Editing a nanobody against a bacterial retroviral aspartyl protease

A leucine on a short helix, with a glutamine about one turn along, is the landmark of the surface considered here. The target is a retroviral aspartyl protease from bacteria, possibly one domain of a larger protein, and the binder is a nanobody. Every complex is a computed model, and every binding outcome a prediction drawn from it.

Target sequence: MGTFHVKFTIRNPANPERSLHLEGLVDSGAHFTQVPMTLLEQIGLIPFGTRRVQYADGTVISKPVASAEIQIGDEVTPTVILCGGPSDLILLGAFTLEGLNLGVDPVRKTLVPLIAPQA

Starting binder: QVQLVESGGGVVQTGDSLMLSCTVSGHTSDDVFEGWFRQTPRKQREFVAAIFKKGNATIYGNSVKGRFTVSRDNAKNMVYLRMNSLKPEDTAVYFCAVLEDEKKKVFKEEDYKYWGQGTQVTVSS

Modelled complex:
């Protein structure tokens, strides 16, 4: 319950000529959006650093991260992307969704508008 | 050995839609891109679109973004290119191709190993 796929567009702001159109899993446990590195390279994205992330079993690893724009519908946000290996899932993470003013309806398995508090 | 056969080309009018099909025969891994290129007499083959065989990623060339959609039918092992709002500039021979090395670039024609023979699309004014 609570997982579903969403289509989104990812762009390299430095080279916006090509867009990568992905279908990613919305998972309430994922903080960062994750995309396999081989796909990110298709639009010229390269890592700028690393982030340590913790999985449900307590394992902590460092993963490369890149900066990208993500668009869903009319909403666009800059976001950090974890660069995954070739078998990693494409995940649409909470950090990115919050930047798009989107929340998750886990019962209807859809994204919904979310007005974030600012104070 | 992989074989590709395009179909669905023809003569249409500006503003029309057309769907091309590519039948993929033979065995490929699931970790390949299946792409469409087009060729006019004056240019190298131009990248049009590609889909990752698993169906979770598509990439479009800038000249067709918003008008064309690439998709596949896994049961029939077919790749489709839906072309909407066609313009005379879309007139070309359209080729289906397979990129077997995921470390290579979908937009570089020289990286593709298998090619179909092409299907002609002509868009009249």
């Amino acid at each position: 319950m609570g997982t579903f796929h969403v289509k989104f567009t990812i762009r390299n702001p430095a080279n916006p000529e090509r867009s990568l159109h992905l279908e990613g899993l919305v998972d309430s446990g994922a903080h960062f959006t994750q995309v396999p590195m081989t796909l990110l390279e298709q639009i010229g994205l390269i890592p700028f650093g690393t982030r340590r992330v913790q999985y449900a079993d307590g394992t902590v690893i460092s993963k490369p991260v890149a900066s990208a724009e993500i668009q869903i519908g009319d909403e666009v946000t800059p976001t950090v992307i974890l660069c995954g290996g070739p078998s990693d899932l494409i995940l649409l993470g909470a950090f990115t969704l919050e930047g798009l003013n989107l929340g998750v309806d886990p019962v209807r398995k859809t994204l919904v508008p979310l007005i974030a508090p600012q104070a | 050995q992989v074989q590709l056969v395009e179909s669905g080309g023809g003569v249409v009018q500006t503003g029309d839609s057309l769907m091309l099909s590519c039948t993929v025969s033979g065995h490929t891994s699931d970790d390949v891109f299946e792409g469409w290129f087009r060729q006019t007499p004056r240019k190298q083959r131009e990248f049009v679109a590609a889909i990752f065989k698993k169906g979770n990623a598509t990439i479009y060339g800038n000249s067709v973004k918003g008008r064309f959609t690439v998709s596949r039918d896994n049961a029939k092992n077919m790749v489709y290119l839906r072309m909407n709002s066609l313009k005379p500039e879309d007139t070309a021979v359209y080729f289906c191709a397979v990129l077997e090395d995921e470390k290579k670039k979908v937009f570089k024609e020289e990286d593709y190993k298998y090619w179909g023979q092409g299907t002609q699309v002509t868009v009249s004014s």

Residues are numbered sequentially along each chain, not by an antibody scheme. Each mutant is compared with the parent sequence, the best design up to that point.

1. What happens with F to I at position 107, in the binder's CDR3 loop? The starting design has no reliable placement on the target, so F107 has no assignable partner. The result is a predicted loss. The mutant is not reliably placed either, leaving no contacts to explain it.

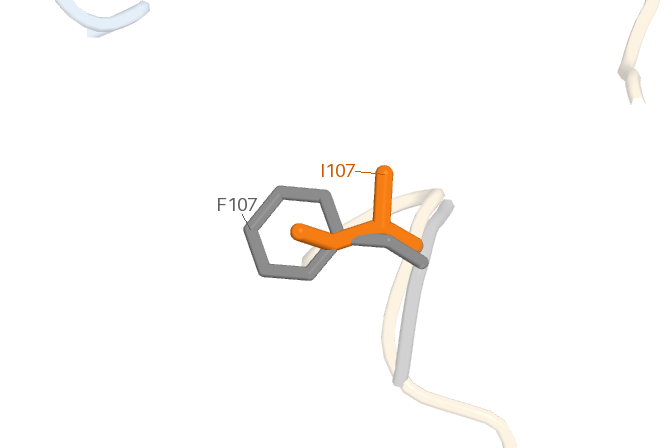
F to I at binder position 107, with the old binder overlaid on the new pose, the old side chain gray and the new orange; target residues, blue in these close-ups, are too distant to appear. In every panel, a dashed line is a polar contact in that particular model; a bond that most other predictions lack is treated as absent in the text.

2. What about two CDR2 edits, A to Y at position 57 and I to M at position 59, where neither old residue has a defined contact? The modelled interaction gets weaker. The placement remains uncertain, the two effects cannot be separated, and both edits are dropped.

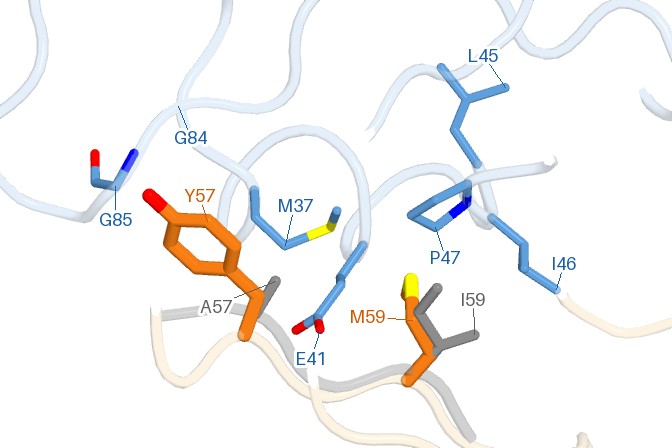
A to Y at binder position 57 and I to M at position 59, with the old binder overlaid on the new pose, near target residues including M37, E41 and I46.

3. How does V to Y at position 106 fare, at another CDR3 residue without a known partner? This mutant is expected to be a weaker binder. With no settled pose, the reason is unclear, and the starting design remains the parent sequence.

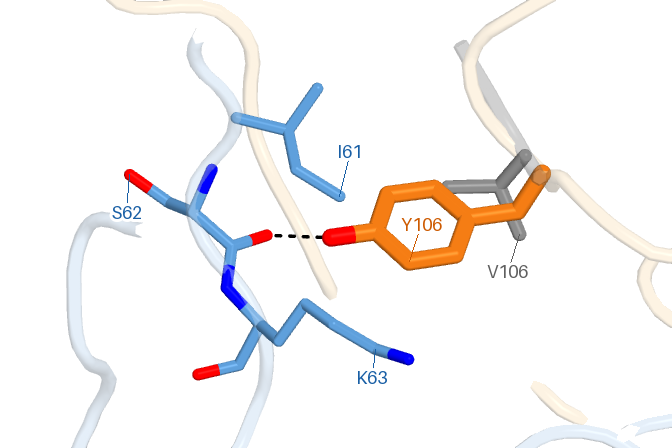
V to Y at binder position 106 near target I61, S62 and K63, with the old binder overlaid on the new pose.

4. Does moving a methyl branch matter, as in I to L at position 59? The isoleucine has no defined contacts. There is a predicted gain, and this mutant becomes the parent sequence. The binder now adopts a credible pose, with its L59 against target L20, on a strand, and Q42, on the helix. Leucine's shape probably fits better between the two.

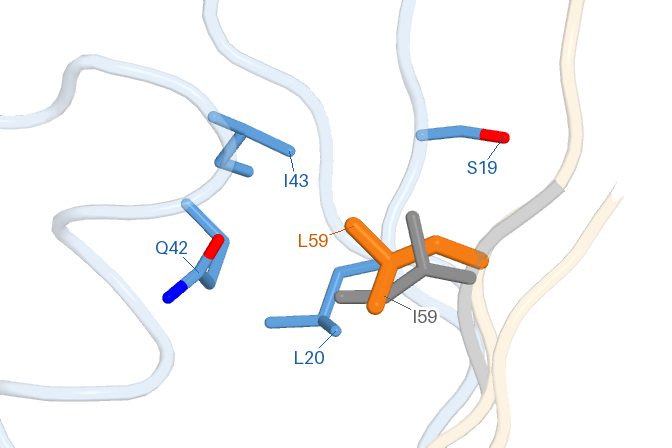
I to L at binder position 59, with target S19, L20, Q42 and I43.

5. Now that binder F107 rests against R18 in a target loop, what does F to V at position 107 do? The modelled interaction gets much weaker, so phenylalanine stays. The mutant has no dependable pose. A broad aromatic ring can lie along an arginine side chain, and valine is probably too small to substitute.

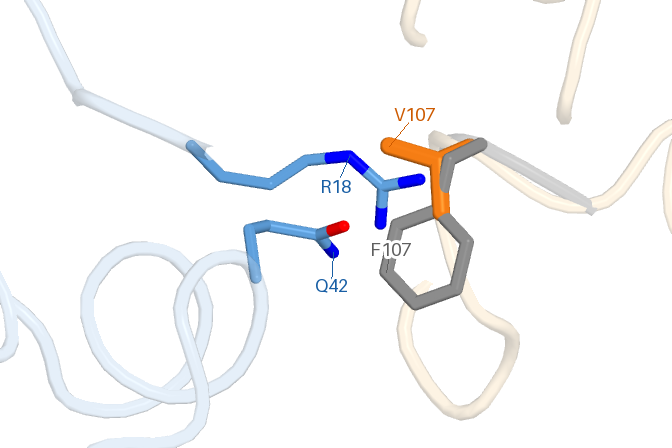
F to V at binder position 107, overlaid on the parent's pose beside target R18 and Q42.

6. What follows from F to L at position 33, in CDR1, together with L to F at position 59? Binder F33 contacts target L39, the helix leucine, while binder L59 meets target L20 and Q42. A large predicted loss rules the pair out. The placement becomes uncertain, perhaps through lost packing at 33, crowding at 59, or both.

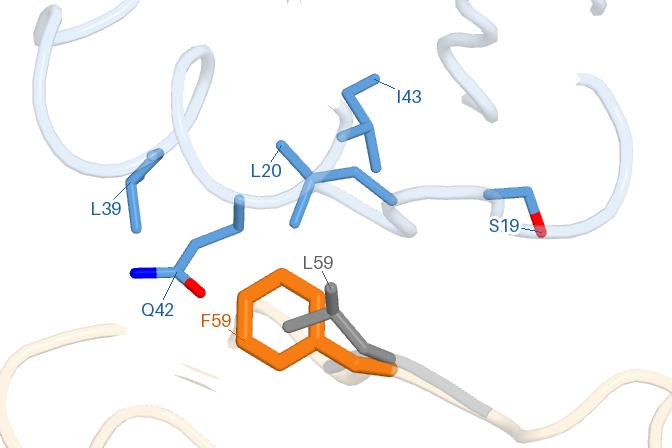
L to F at binder position 59, overlaid on the parent's pose among target S19, L20, L39, Q42 and I43.

7. Binder G55, in CDR2, makes no consistent contact, so what comes of G to L at position 55? The mutant is expected to be a much stronger binder and becomes the parent sequence. L55 reaches target I90, binder F52 settles against target L39, and binder K54 hydrogen-bonds to the backbone of target P86. Binder N56 loses its backbone hydrogen bond with target E23, but binder K65 no longer sits near the like charge of target R11. Burying more hydrophobic surface is a likely contributor.

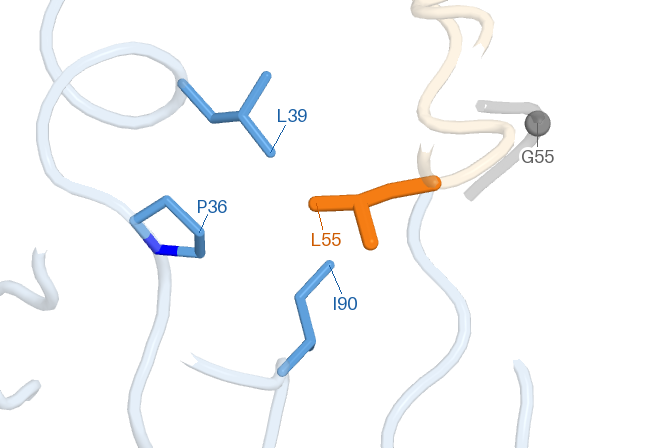
G to L at binder position 55, with target P36, L39 and I90.

8. What is the effect of T to Y at position 58, whose backbone hydrogen-bonds to the backbone of target H21? The modelled interaction gets weaker, and threonine is kept. Tyrosine preserves that bond and adds packing against H21, but binder K105 loses its hydrogen bond to the backbone of target E41. The bulky ring may shift the binder at a cost elsewhere.

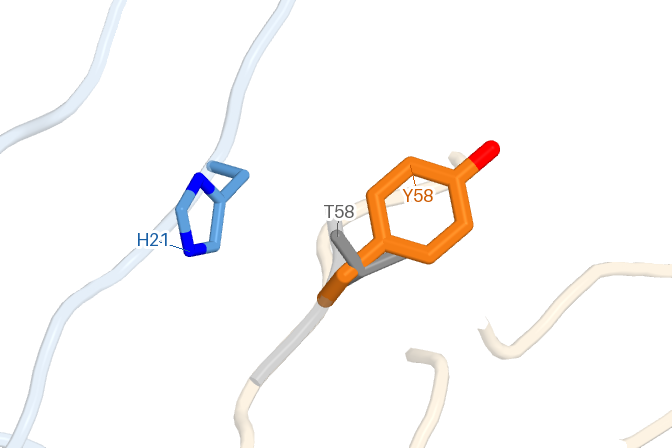
T to Y at binder position 58, beside target H21.

9. How do L to K at position 55, K to T at position 105 and F to L at position 107 act together? The old residues meet target I90, the E41 backbone and R18, respectively. The predicted loss is large, and none is retained. No reliable pose remains, plausibly because three contacts are disturbed at once, though no single edit can be blamed.

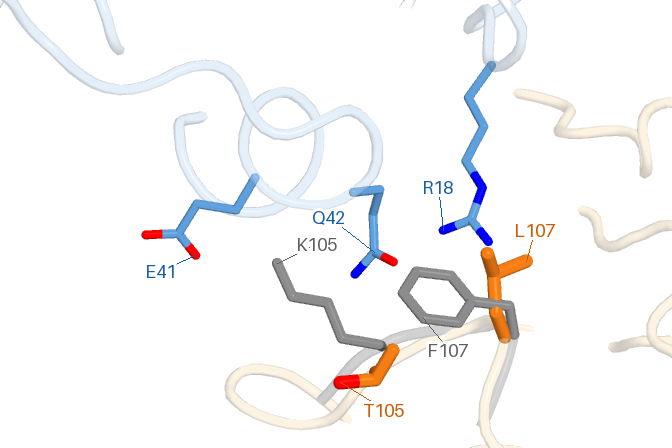
F to L at binder position 107 and K to T at position 105, overlaid on the parent's pose near target R18, E41 and Q42.

10. What of F to H at position 52, N to P at position 56 and K to L at position 105? In that order, the old residues lean on target L39, graze H21 and bond to the E41 backbone. The modelled interaction gets stronger, and all three enter the parent sequence. Binder P56 restores the backbone hydrogen bond with target E23 and lies against E23 and I90, while binder L105 meets target Q42. Binder H52 only brushes target L39, binder L55 moves from target I90 to L39, and the bond to target P86 goes. Proline may hold CDR2 in a shape that suits the strand, but its share is not isolated.

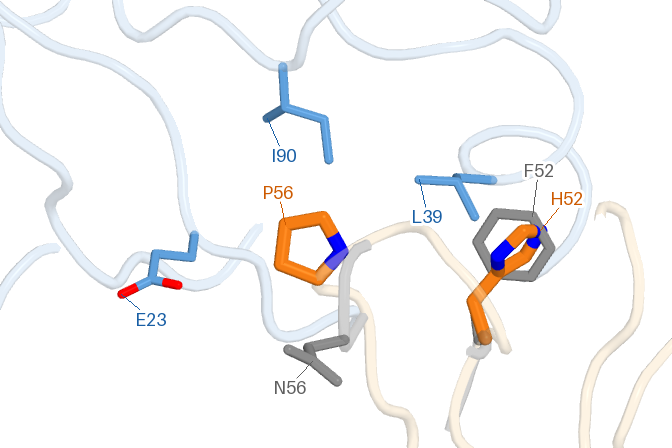
N to P at binder position 56 and F to H at position 52, with target E23, L39 and I90.

11. Does it matter if two leucines change, L to I at position 59 and L to I at position 99? The first touches target L20, and the second, in CDR3, has no regular partner. The answer is a predicted loss, so both leucines stay. I59 contacts target L20 and Q42, and I99 still has no partner. These contacts do not explain the loss, although it agrees with the preference for leucine in mutant 4.

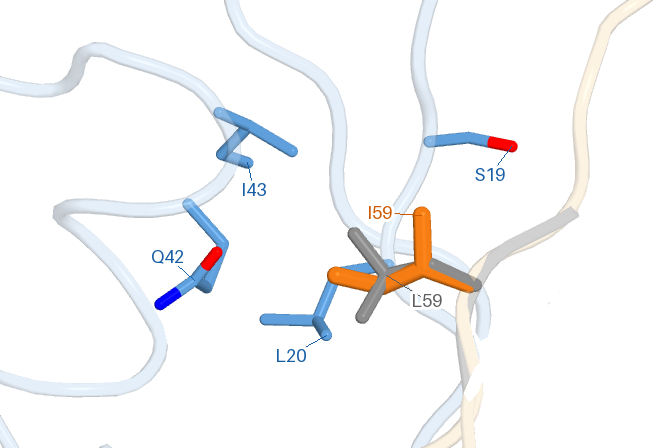
L to I at binder position 59, with target S19, L20, Q42 and I43.

12. Binder A57 sits against target L39, so how does A to T at position 57 turn out? The mutant is expected to be a far weaker binder and is set aside. Its pose is no longer dependable. Alanine probably occupies a tight hydrophobic space that suits neither an extra branch nor a hydroxyl.

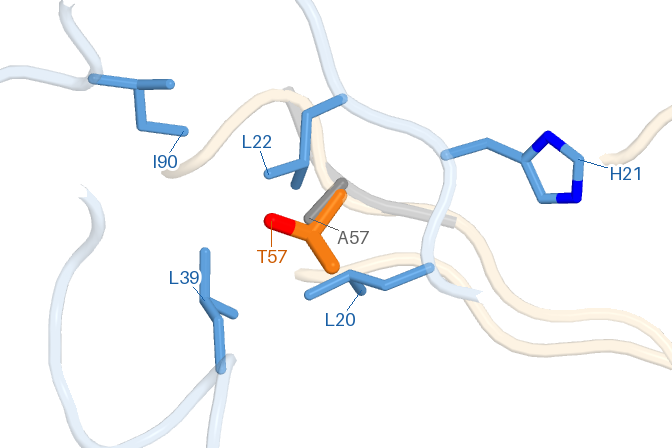
A to T at binder position 57, overlaid on the parent's pose among target L20, H21, L22, L39 and I90.

13. What does T to I at position 28 bring, at a CDR1 residue with no persistent contact? The modelled interaction is essentially unchanged, and the parent sequence stands. Isoleucine finds no partner either, presumably because this position lies outside the interface.

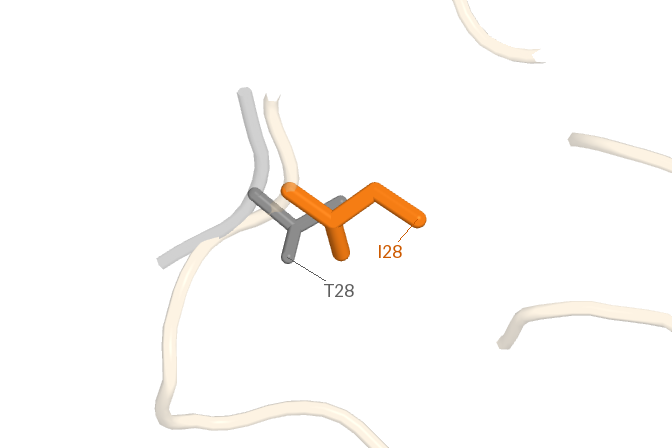
T to I at binder position 28, with no target residue near enough to draw.

14. Suppose polar groups arrive through F to Y at position 33 and L to N at position 55: what then? Both old residues contact target L39, and F33 also meets target Q42. The modelled interaction gets far weaker, and the pair is discarded. Y33 keeps only Q42, N55 merely grazes target L39 and I90, and binder P56 loses its bond to target E23 and its packing on I90. Poorer hydrophobic cover for L39 is a likely cause, from either edit or both.

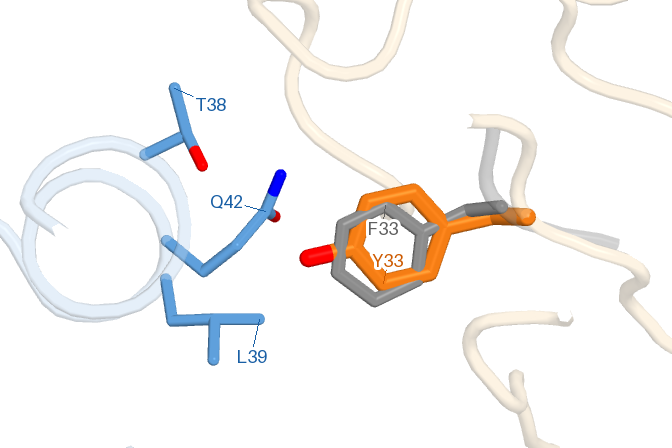
F to Y at binder position 33, with target T38, L39 and Q42.

15. How does CDR3 respond to E to P at position 102 and K to H at position 103? E102 touches target T38, while K103 has no stable contact. A predicted gain carries both edits forward. Both new residues lie against T38, and H103 hydrogen-bonds to target E41. Binder H52 and V106 also gain packing on target L39 and Q42, respectively. A stiffer loop and the added hydrogen bond may both help.

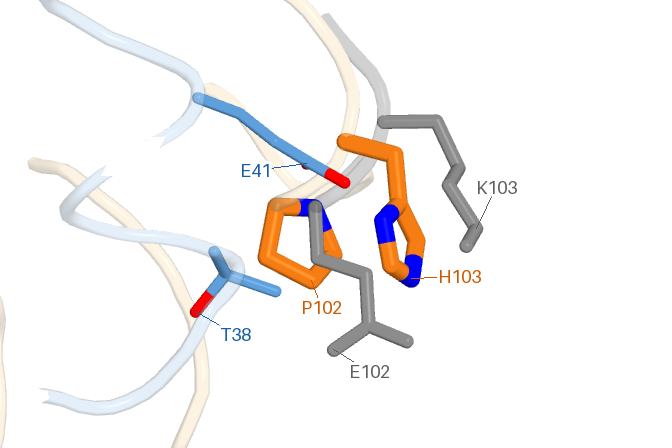
E to P at binder position 102 and K to H at position 103, with target T38 and E41.

Mutant 15 is the best design overall. Its interface is confidently modelled, and it is expected to be a far stronger binder than the starting design.

Final binder: QVQLVESGGGVVQTGDSLMLSCTVSGHTSDDVFEGWFRQTPRKQREFVAAIHKKLPATLYGNSVKGRFTVSRDNAKNMVYLRMNSLKPEDTAVYFCAVLEDPHKLVFKEEDYKYWGQGTQVTVSS

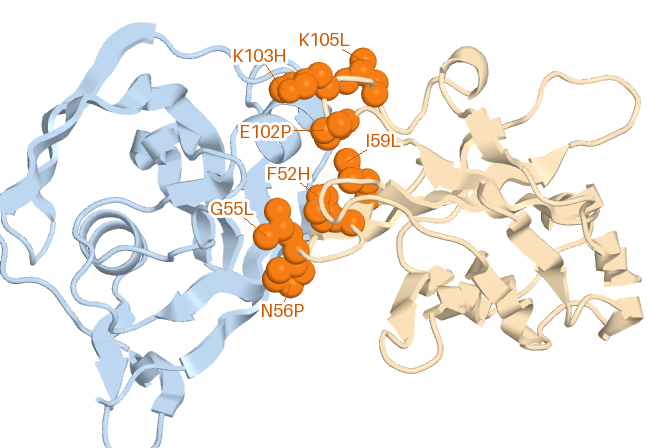
The whole final complex, with the target pale blue, the binder pale orange and side chains that differ from the start as orange spheres.

What, then, does this target want? The predictions favor close, largely hydrophobic cover around target L39, supplied by binder F33, L55 and a small A57, with H52 alongside. They favor leucine over isoleucine at binder position 59, between target L20 and Q42, and an aromatic F107 against target R18. Binder P56 and T58 pair through their backbones with target E23 and H21, while binder residues 102 to 106 follow the helix along target T38, E41 and Q42. H52, P56, P102, H103 and L105 are supported only as parts of combined edits.

The predictions argue against smaller aliphatic residues at binder position 107, threonine at 57 and a bulky tyrosine at 58. Less certainly, because those edits come in groups, they also disfavor replacing F33 or putting a polar side chain at 55.